# Shaping a nanobody against an HPt domain

The starting design is a nanobody against an HPt domain-containing protein from Bacteroidota. Its structures and binding outcomes are all predictions, with no experimental affinity data behind them.

Target: MEYTIFKPEYLLSISGGDREIMAEIAGIFGNQVPEFLTGMKNLLKEEKYPELGLLAHKAKGSVTVLGMDETAKMLKEFELLAKGGEQKERYEGFIAVFEADSARVMEEVNDYLGKNI

Starting nanobody: QVQLQESGGGLVQAGDSLRLSCTTSGSISGIISVGWFRQAPGEEREFGASIGRNGNTNYADSVKGRFTISRDNAKNTVYLQMNSLKAEDTAVYYCAAYVLLPDLDFILKVYWGQGTQVTVSS

Backbone model:
């Protein structure tokens, strides 16, 4: 499987290459994604833009652990725009990219961990 | 809270060996791994080696075969044995301890030591 989003270098460094540690980290991320998505969608519907920006900031921290560099850049842009209440028409798009990238990275990480068993 | 204390740095000649130590204290039961990073002047902090709770190790390509990471659980100490040192290994070496924090803010908390200088002269 070709990896387009997942970059294993940071995960390897923080785990020592321990598959059980890497799987635990991936599991935590997988549990966080639905909470981020639900929170982002609710905050957008409620027009709570500063809070939406803060949540994008938190999501950026989590995607960084899996080396999702382009997703992190997108989430930084989303954070800054949402904190300023600017370009609101783009917010659904940012959330959709985060959702798609997170689903794909979970496939890539699971494939990576399966090959190293 | 985790505290880390590095030791063992110094001035050595190219080709020499040096052993760094990282002693952890505080709330250490939650540590999943300990790693060594280094930072040369004007450069970003670079991964060197790490050892996981279960004893697995990982090395950057630049140090693989020359550096060995190991752990003494009785002393809460992680060692970095550095052999065949080169001038390019000159850096401040930092140890880091990783703790999992499964909440919305972080997957991971990283605790850093103060760093120890390693200088390799030619």
């Amino acid at each position: 499987m070709e990896y387009t989003i997942f970059k294993p270098e940071y995960l390897l460094s923080i785990s020592g290459g321990d598959r059980e540690i890497m799987a635990e980290i991936a599991g935590i991320f997988g549990n966080q994604v639905p909470e981020f998505l639900t929170g982002m969608k609710n905050l957008l519907k409620e027009e709570k833009y500063p809070e939406l920006g803060l949540l994008a900031h938190k999501a950026k921290g989590s995607v960084t652990v899996l080396g999702m560099d382009e997703t992190a850049k997108m989430l930084k842009e989303f954070e800054l725009l949402a904190k300023g209440g600017e370009q609101k028409e783009r917010y659904e798009g940012f959330i959709a990219v985060f959702e798609a990238d997170s689903a794909r990275v979970m496939e890539e990480v699971n494939d990576y961990l399966g090959k190293n068993i | 809270q985790v505290q880390l204390q590095e030791s063992g740095g110094g001035l050595v000649q190219a080709g020499d060996s040096l052993r760094l130590s990282c002693t952890t204290s505080g709330s250490i039961s939650g540590i999943i791994s300990v790693g060594w990073f280094r930072q040369a002047p004007g450069e970003e902090r670079e991964f060197g080696a790490s050892i996981g709770r279960n004893g697995n190790t990982n090395y950057a390509d630049s140090v693989k075969g020359r550096f060995t990471i190991s752990r003494d659980n009785a002393k809460n100490t992680v060692y970095l044995q550095m052999n065949s040192l080169k001038a390019e290994d000159t850096a401040v070496y930092y140890c880091a301890a990783y703790v999992l924090l499964p909440d919305l803010d972080f997957i991971l908390k990283v605790y850093w030591g103060q760093g120890t200088q390693v200088t390799v002269s030619s």

Numbering is sequential along each chain, not an antibody scheme. The nanobody's CDR1 and CDR2 hold the target's I14–D18 turn, largely through hydrogen bonds. CDR3 lays L100, I107 and L108 against a hydrophobic helical surface that includes target I14, I25, I28, F29 and V65, while binder D105 forms a salt bridge with target K58.

Every substitution is in the binder, and each variant is compared with the baseline, the best design so far.

## Variant 1

Q: What does I32M+G52F+N58T+V110F do?

A: It is predicted to bind far worse, with no reliable pose. In the baseline, I32 touches target I21, N58 hydrogen-bonds to target G16 through the backbone, and G52 and V110 only graze the target. A ring at 52 may crowd the turn, but no substitution is isolated.

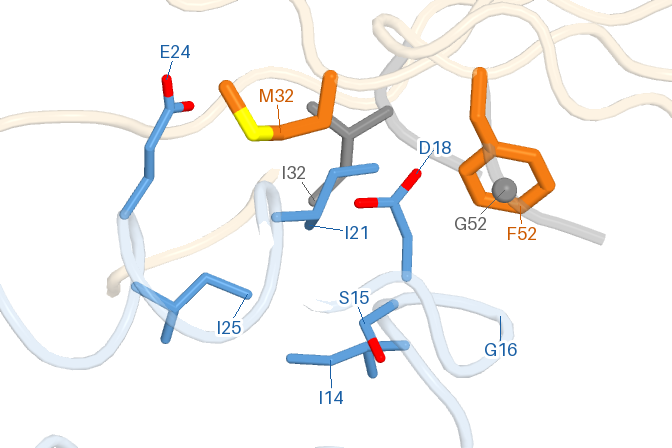
G52F and I32M near target S15, G16 and I21, with old side chains gray, new ones orange and target residues blue. Each close-up shows one of several predicted models, with close polar atoms joined by dashes; the text follows the consensus of the predictions, so the two can differ.

## Variant 2

Q: How does L104V+D105E+I107Y+L108W fare in CDR3?

A: Predicted binding is greatly reduced, and no dependable pose emerges. I107 fits among target I28, F29, S62 and V65, and L108 against target Y10 and I14. Large aromatics may overfill these sites, though the other substitutions could contribute.

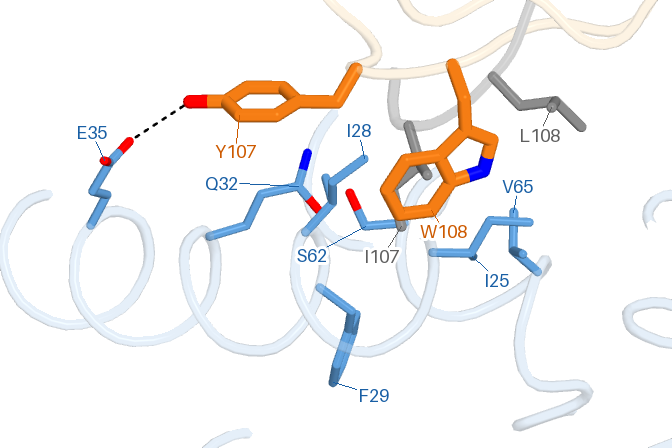
I107Y and L108W with target I28, F29, S62 and V65.

## Variant 3

Q: What if two leucines turn polar, in L100Q+L108S?

A: This is a much poorer predicted binder, with no convincing placement. L100 covers target E24, I25 and I28, and L108 covers target Y10 and I14. Polar replacements probably shield this largely greasy surface poorly.

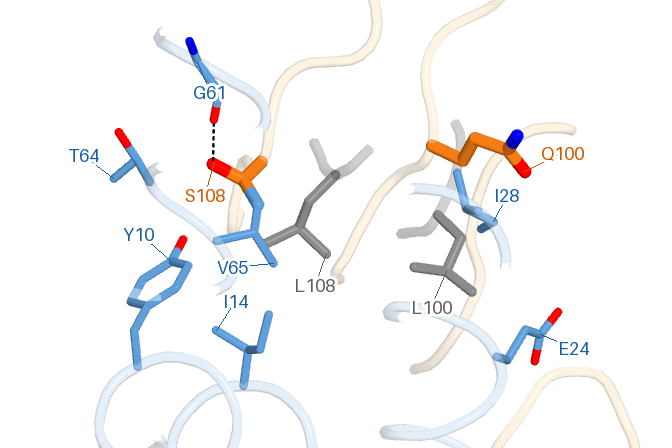
L100Q and L108S with target Y10, I14, E24 and I28.

## Variant 4

Q: What comes of N56S in CDR2?

A: Predicted binding is improved. N56 rests on target D18, whereas serine touches both G17 and D18. Nearby, binder N54 loses its hydrogen bond to target E20 and gains a backbone one to D18. The smaller side chain may let the loops settle together. N56S joins the baseline.

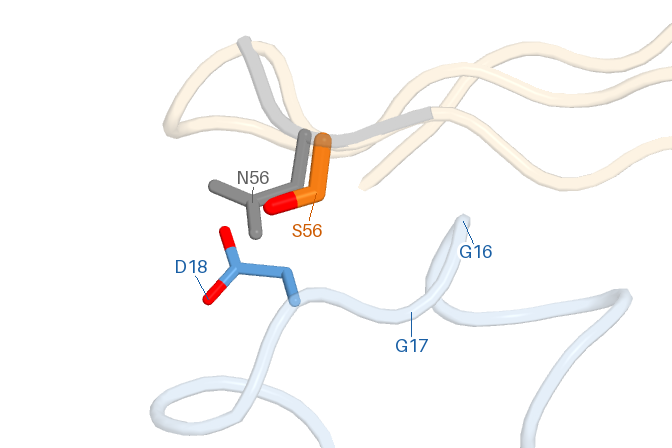
N56S beside target G16, G17 and D18.

## Variant 5

Q: How does S33Q+S50Q+I51Q+Y98L compare?

A: It is predicted to be strongly deleterious, leaving no credible pose. S33 hydrogen-bonds to the target backbone at I14, and S50 at S13 and G16. Glutamine may be too long for these bonds, but the aromatic contact of Y98 with target I14 is removed too.

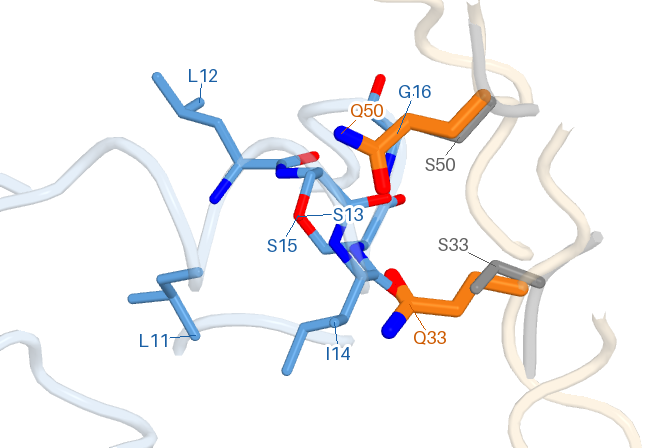
S33Q and S50Q laid onto the baseline pose, near target S13, I14 and G16.

## Variant 6

Q: And I32N+S50E+I51L+N54A?

A: The variant is predicted to bind far worse and cannot be placed reliably. Glutamate lacks the hydroxyl S50 offers the target backbone, alanine lacks the amide N54 offers target D18, and asparagine is a polar partner for target I21. Any of these could matter.

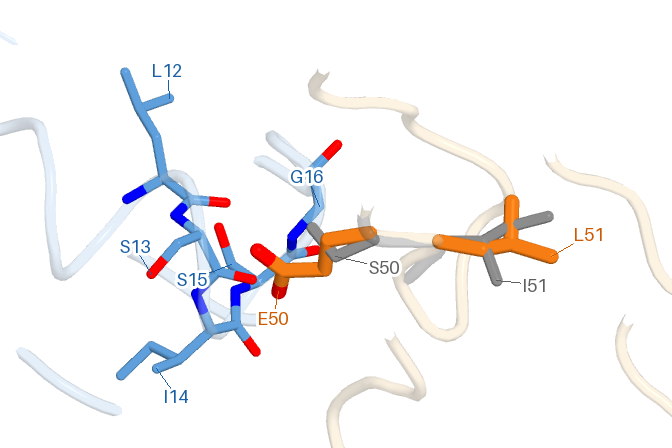
S50E and I51L laid onto the baseline pose, near target S13 and G16.

## Variant 7

Q: What is the effect of R53H?

A: Predicted binding is reduced. R53 makes a backbone hydrogen bond to target D18, while histidine only brushes target D18 and I21. Arginine may help position the loop, and its charge may suit this acidic neighborhood.

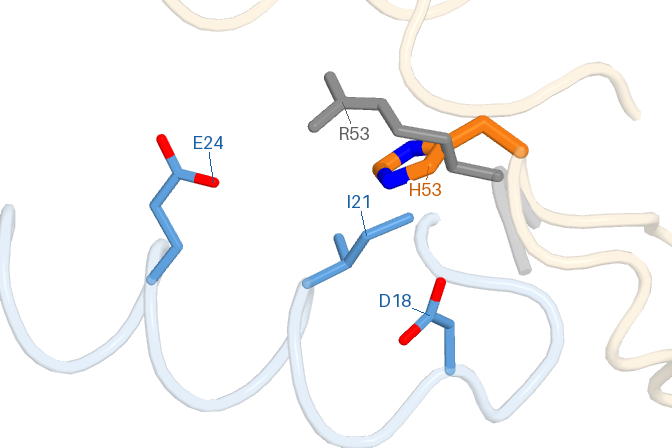
R53H with target D18, I21 and E24.

## Variant 8

Q: What does G52L do alone?

A: It is predicted to destabilize the complex greatly, and no trustworthy pose remains. G52 lightly touches target S15, G16, D18 and I21. Such faint contacts may reflect a close approach that leaves little room for a side chain.

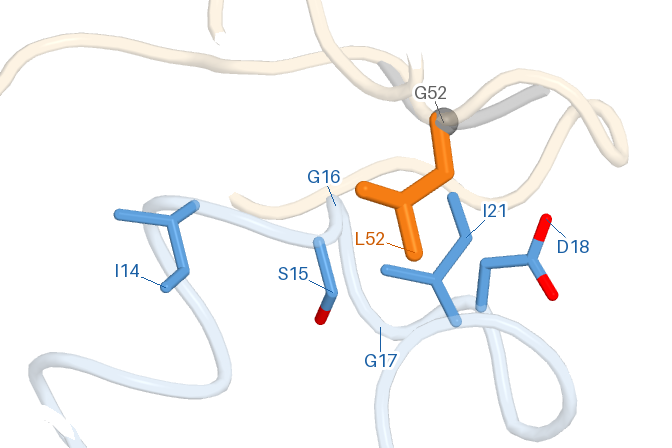
G52L laid onto the baseline pose, among target S15, G16, D18 and I21.

## Variant 9

Q: What about G52R+P102M?

A: This is a far poorer predicted binder, again without a reliable pose. Arginine could in principle pair with target D18, but its bulk probably crowds the turn. Replacing P102, which rests on target I28, may also loosen CDR3.

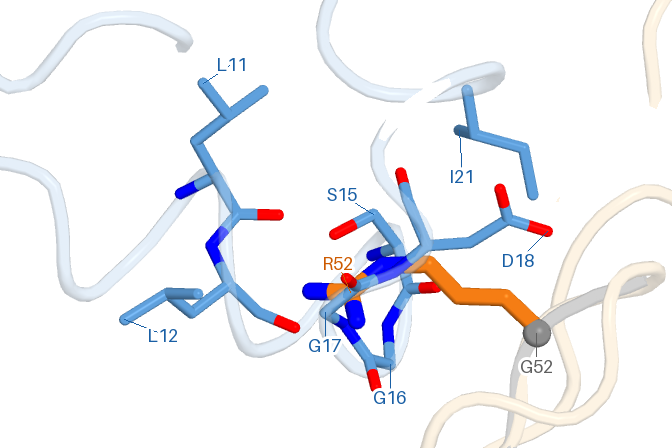
G52R laid onto the baseline pose, near target G16, D18 and I21.

## Variant 10

Q: How does I51Y+N54A+S56D+N58S fare?

A: Predicted binding is sharply reduced, with no clear pose. N54 loses its amide, and aspartate at 56 brings a like charge toward target D18. Shortening N58 could also cost contact with target L12 and G16. These effects cannot be separated.

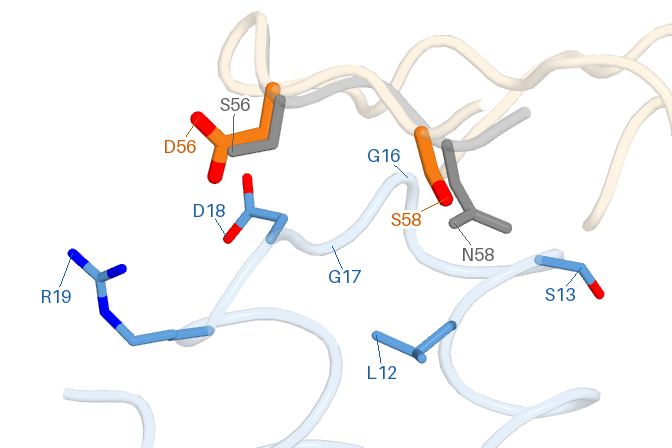
S56D and N58S with target L12, G16, G17 and D18.

## Variant 11

Q: What happens with Y98L alone?

A: It is predicted to be highly deleterious, yielding no dependable pose. Y98 lies against target I14. Leucine is also hydrophobic, so the position seems to need a ring's reach or flat shape.

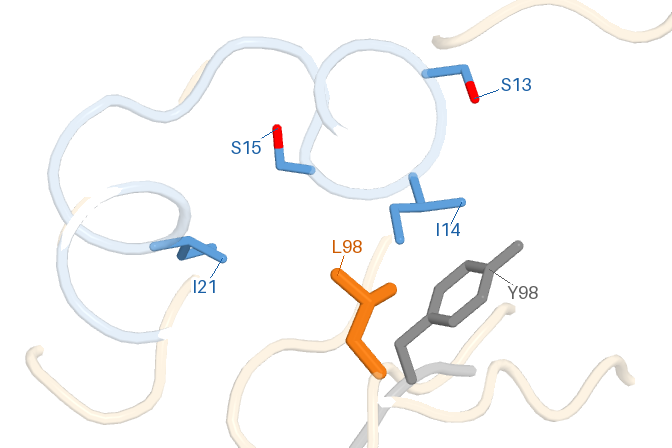
Y98L near target I14, S15 and I21.

## Variant 12

Q: What does N58Y+Y98F bring?

A: The pair is predicted to bind far better. Y58 keeps the contacts with target L12 and G16 and adds S13, while F98 still meets target I14. Broader coverage at 58 is a plausible reason, though losing the hydroxyl at 98 may help too. Both enter the baseline.

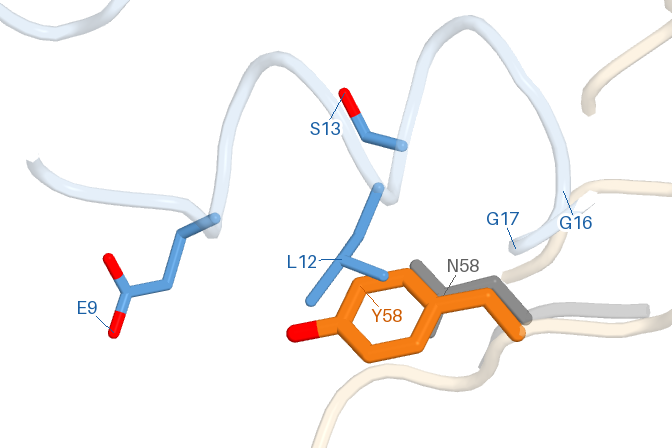
N58Y with target L12, S13 and G16.

## Variant 13

Q: How does G52Y+S56Q compare with this baseline?

A: It is a much poorer predicted binder, and its placement is unresolved. Both positions face target D18, and both side chains grow, which probably obstructs the approach of CDR2.

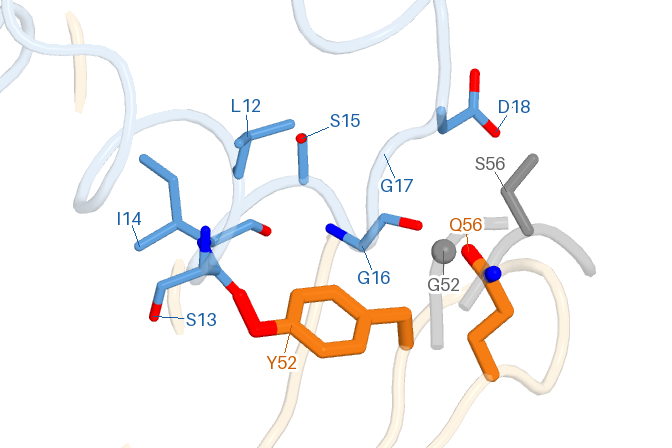
G52Y and S56Q near target S15, G16, G17 and D18.

## Variant 14

Q: What follows from S33V?

A: Predicted binding is greatly reduced. Valine touches target I14 and S15 but cannot make serine's hydrogen bond to the I14 backbone. The added packing apparently fails to repay that loss.

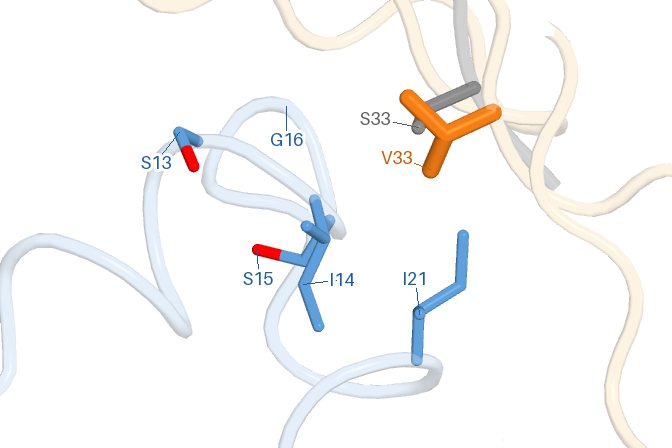
S33V beside target I14 and S15.

## Variant 15

Q: What about Y58E+L100Y?

A: It is predicted to bind far worse. E58 loses contact with target S13. Y100 keeps leucine's partners and adds a hydrogen bond to target E24, but binder L108 leaves target I14. Lost packing may outweigh the new bond, though neither substitution is tested alone.

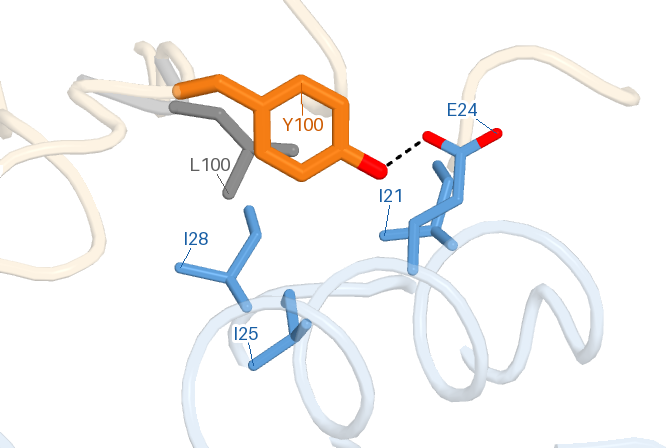
L100Y with target E24, I25 and I28.

## Variant 16

Q: What does G52Y do without S56Q?

A: It is predicted to destabilize the complex severely, with no credible pose. Tyrosine alone is thus enough, probably because its ring cannot fit where glycine skims target S15, G16, D18 and I21.

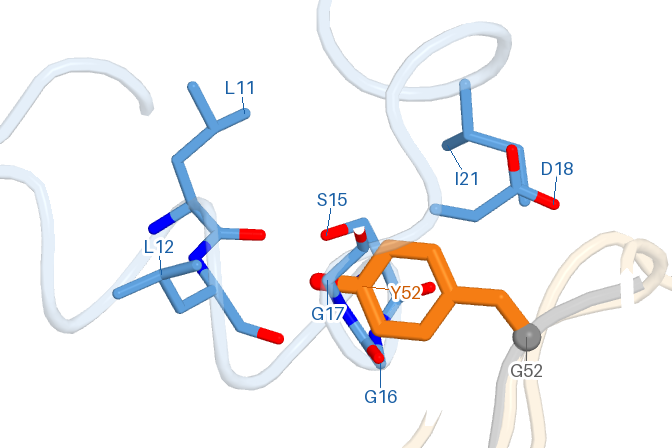
G52Y laid onto the baseline pose, near target S15, G16, D18 and I21.

## Variant 17

Q: How does S50T+G52I+L104Q+D105V fare?

A: It is a poorer predicted binder. I52 does find room against target S15, D18 and I21, but binder N54 loses its packing and backbone hydrogen bond with D18, suggesting a displaced loop. T50 keeps the bond to target S13 but loses the one to G16, and V105 cannot form the salt bridge with target K58. New contacts from binder F98 and L108 apparently do not compensate.

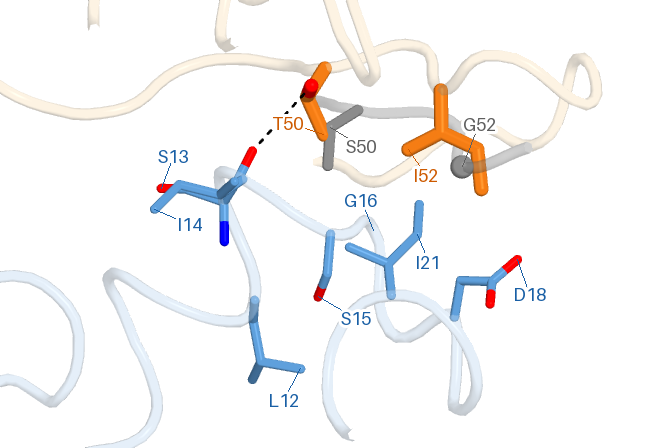
G52I and S50T with target S13, S15, G16, D18 and I21.

## Variant 18

Q: What comes of L101R+D103G+D105E+F106A?

A: It is predicted to be beneficial. R101 and G103 make backbone hydrogen bonds to target Q32, where their predecessors had no lasting contact. E105 keeps the salt bridge with target K58 and adds backbone bonds to target Q32 and S62. A106 still touches target G61.

Binder L104 now packs against target F36 and L55, and binder I107 gains a backbone bond to target S62. CDR3 seems to seat more closely, though no single substitution can take the credit. All four are carried forward.

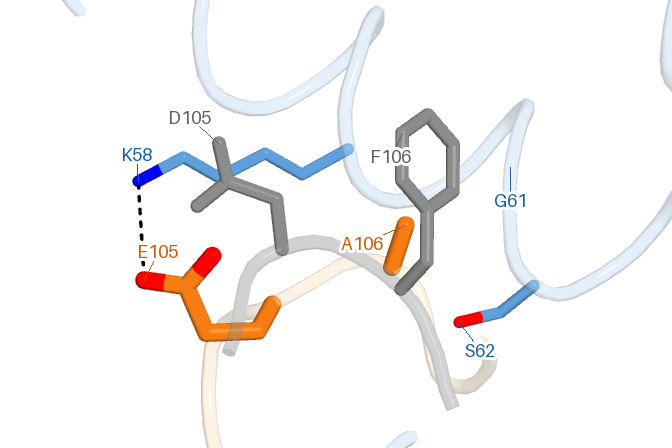
D105E and F106A with target K58, G61 and S62.

## What this target wants

The best design is variant 18, which carries N56S+N58Y+Y98F+L101R+D103G+D105E+F106A and is predicted to bind far better than the start.

Final nanobody: QVQLQESGGGLVQAGDSLRLSCTTSGSISGIISVGWFRQAPGEEREFGASIGRNGSTYYADSVKGRFTISRDNAKNTVYLQMNSLKAEDTAVYYCAAFVLRPGLEAILKVYWGQGTQVTVSS

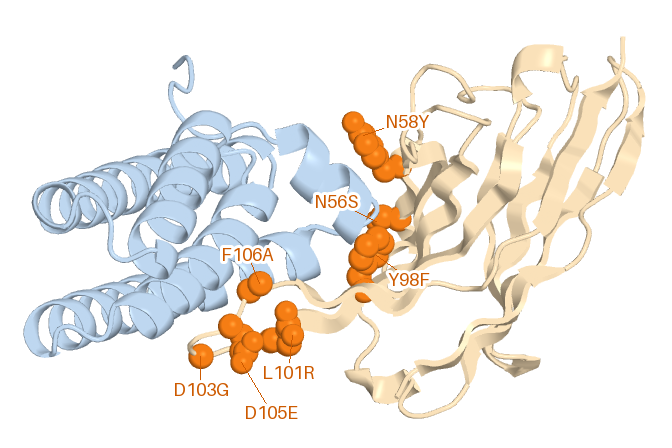
The whole final complex, with the target pale blue, the binder pale orange and side chains that differ from the start as orange spheres.

At the target's I14–D18 turn, the predictions favor small binder residues: serines at 33 and 50 to bond with the backbone, glycine at 52 and serine at 56. They also favor keeping R53 and N54 by target D18. Aromatics flank this region, with Y58 over target L12 and S13, and a ring at 98 against target I14.

Along the helices, the predictions favor aliphatic side chains at binder 100, 104, 107 and 108, an acidic residue at 105 for target K58, and a CDR3 backbone that reaches target Q32 and S62. These preferences are less certain because they come from combined substitutions.

The clearest things to avoid in the modelled complex are bulk at binder 52, loss of the hydroxyl at 33 and loss of the ring at 98.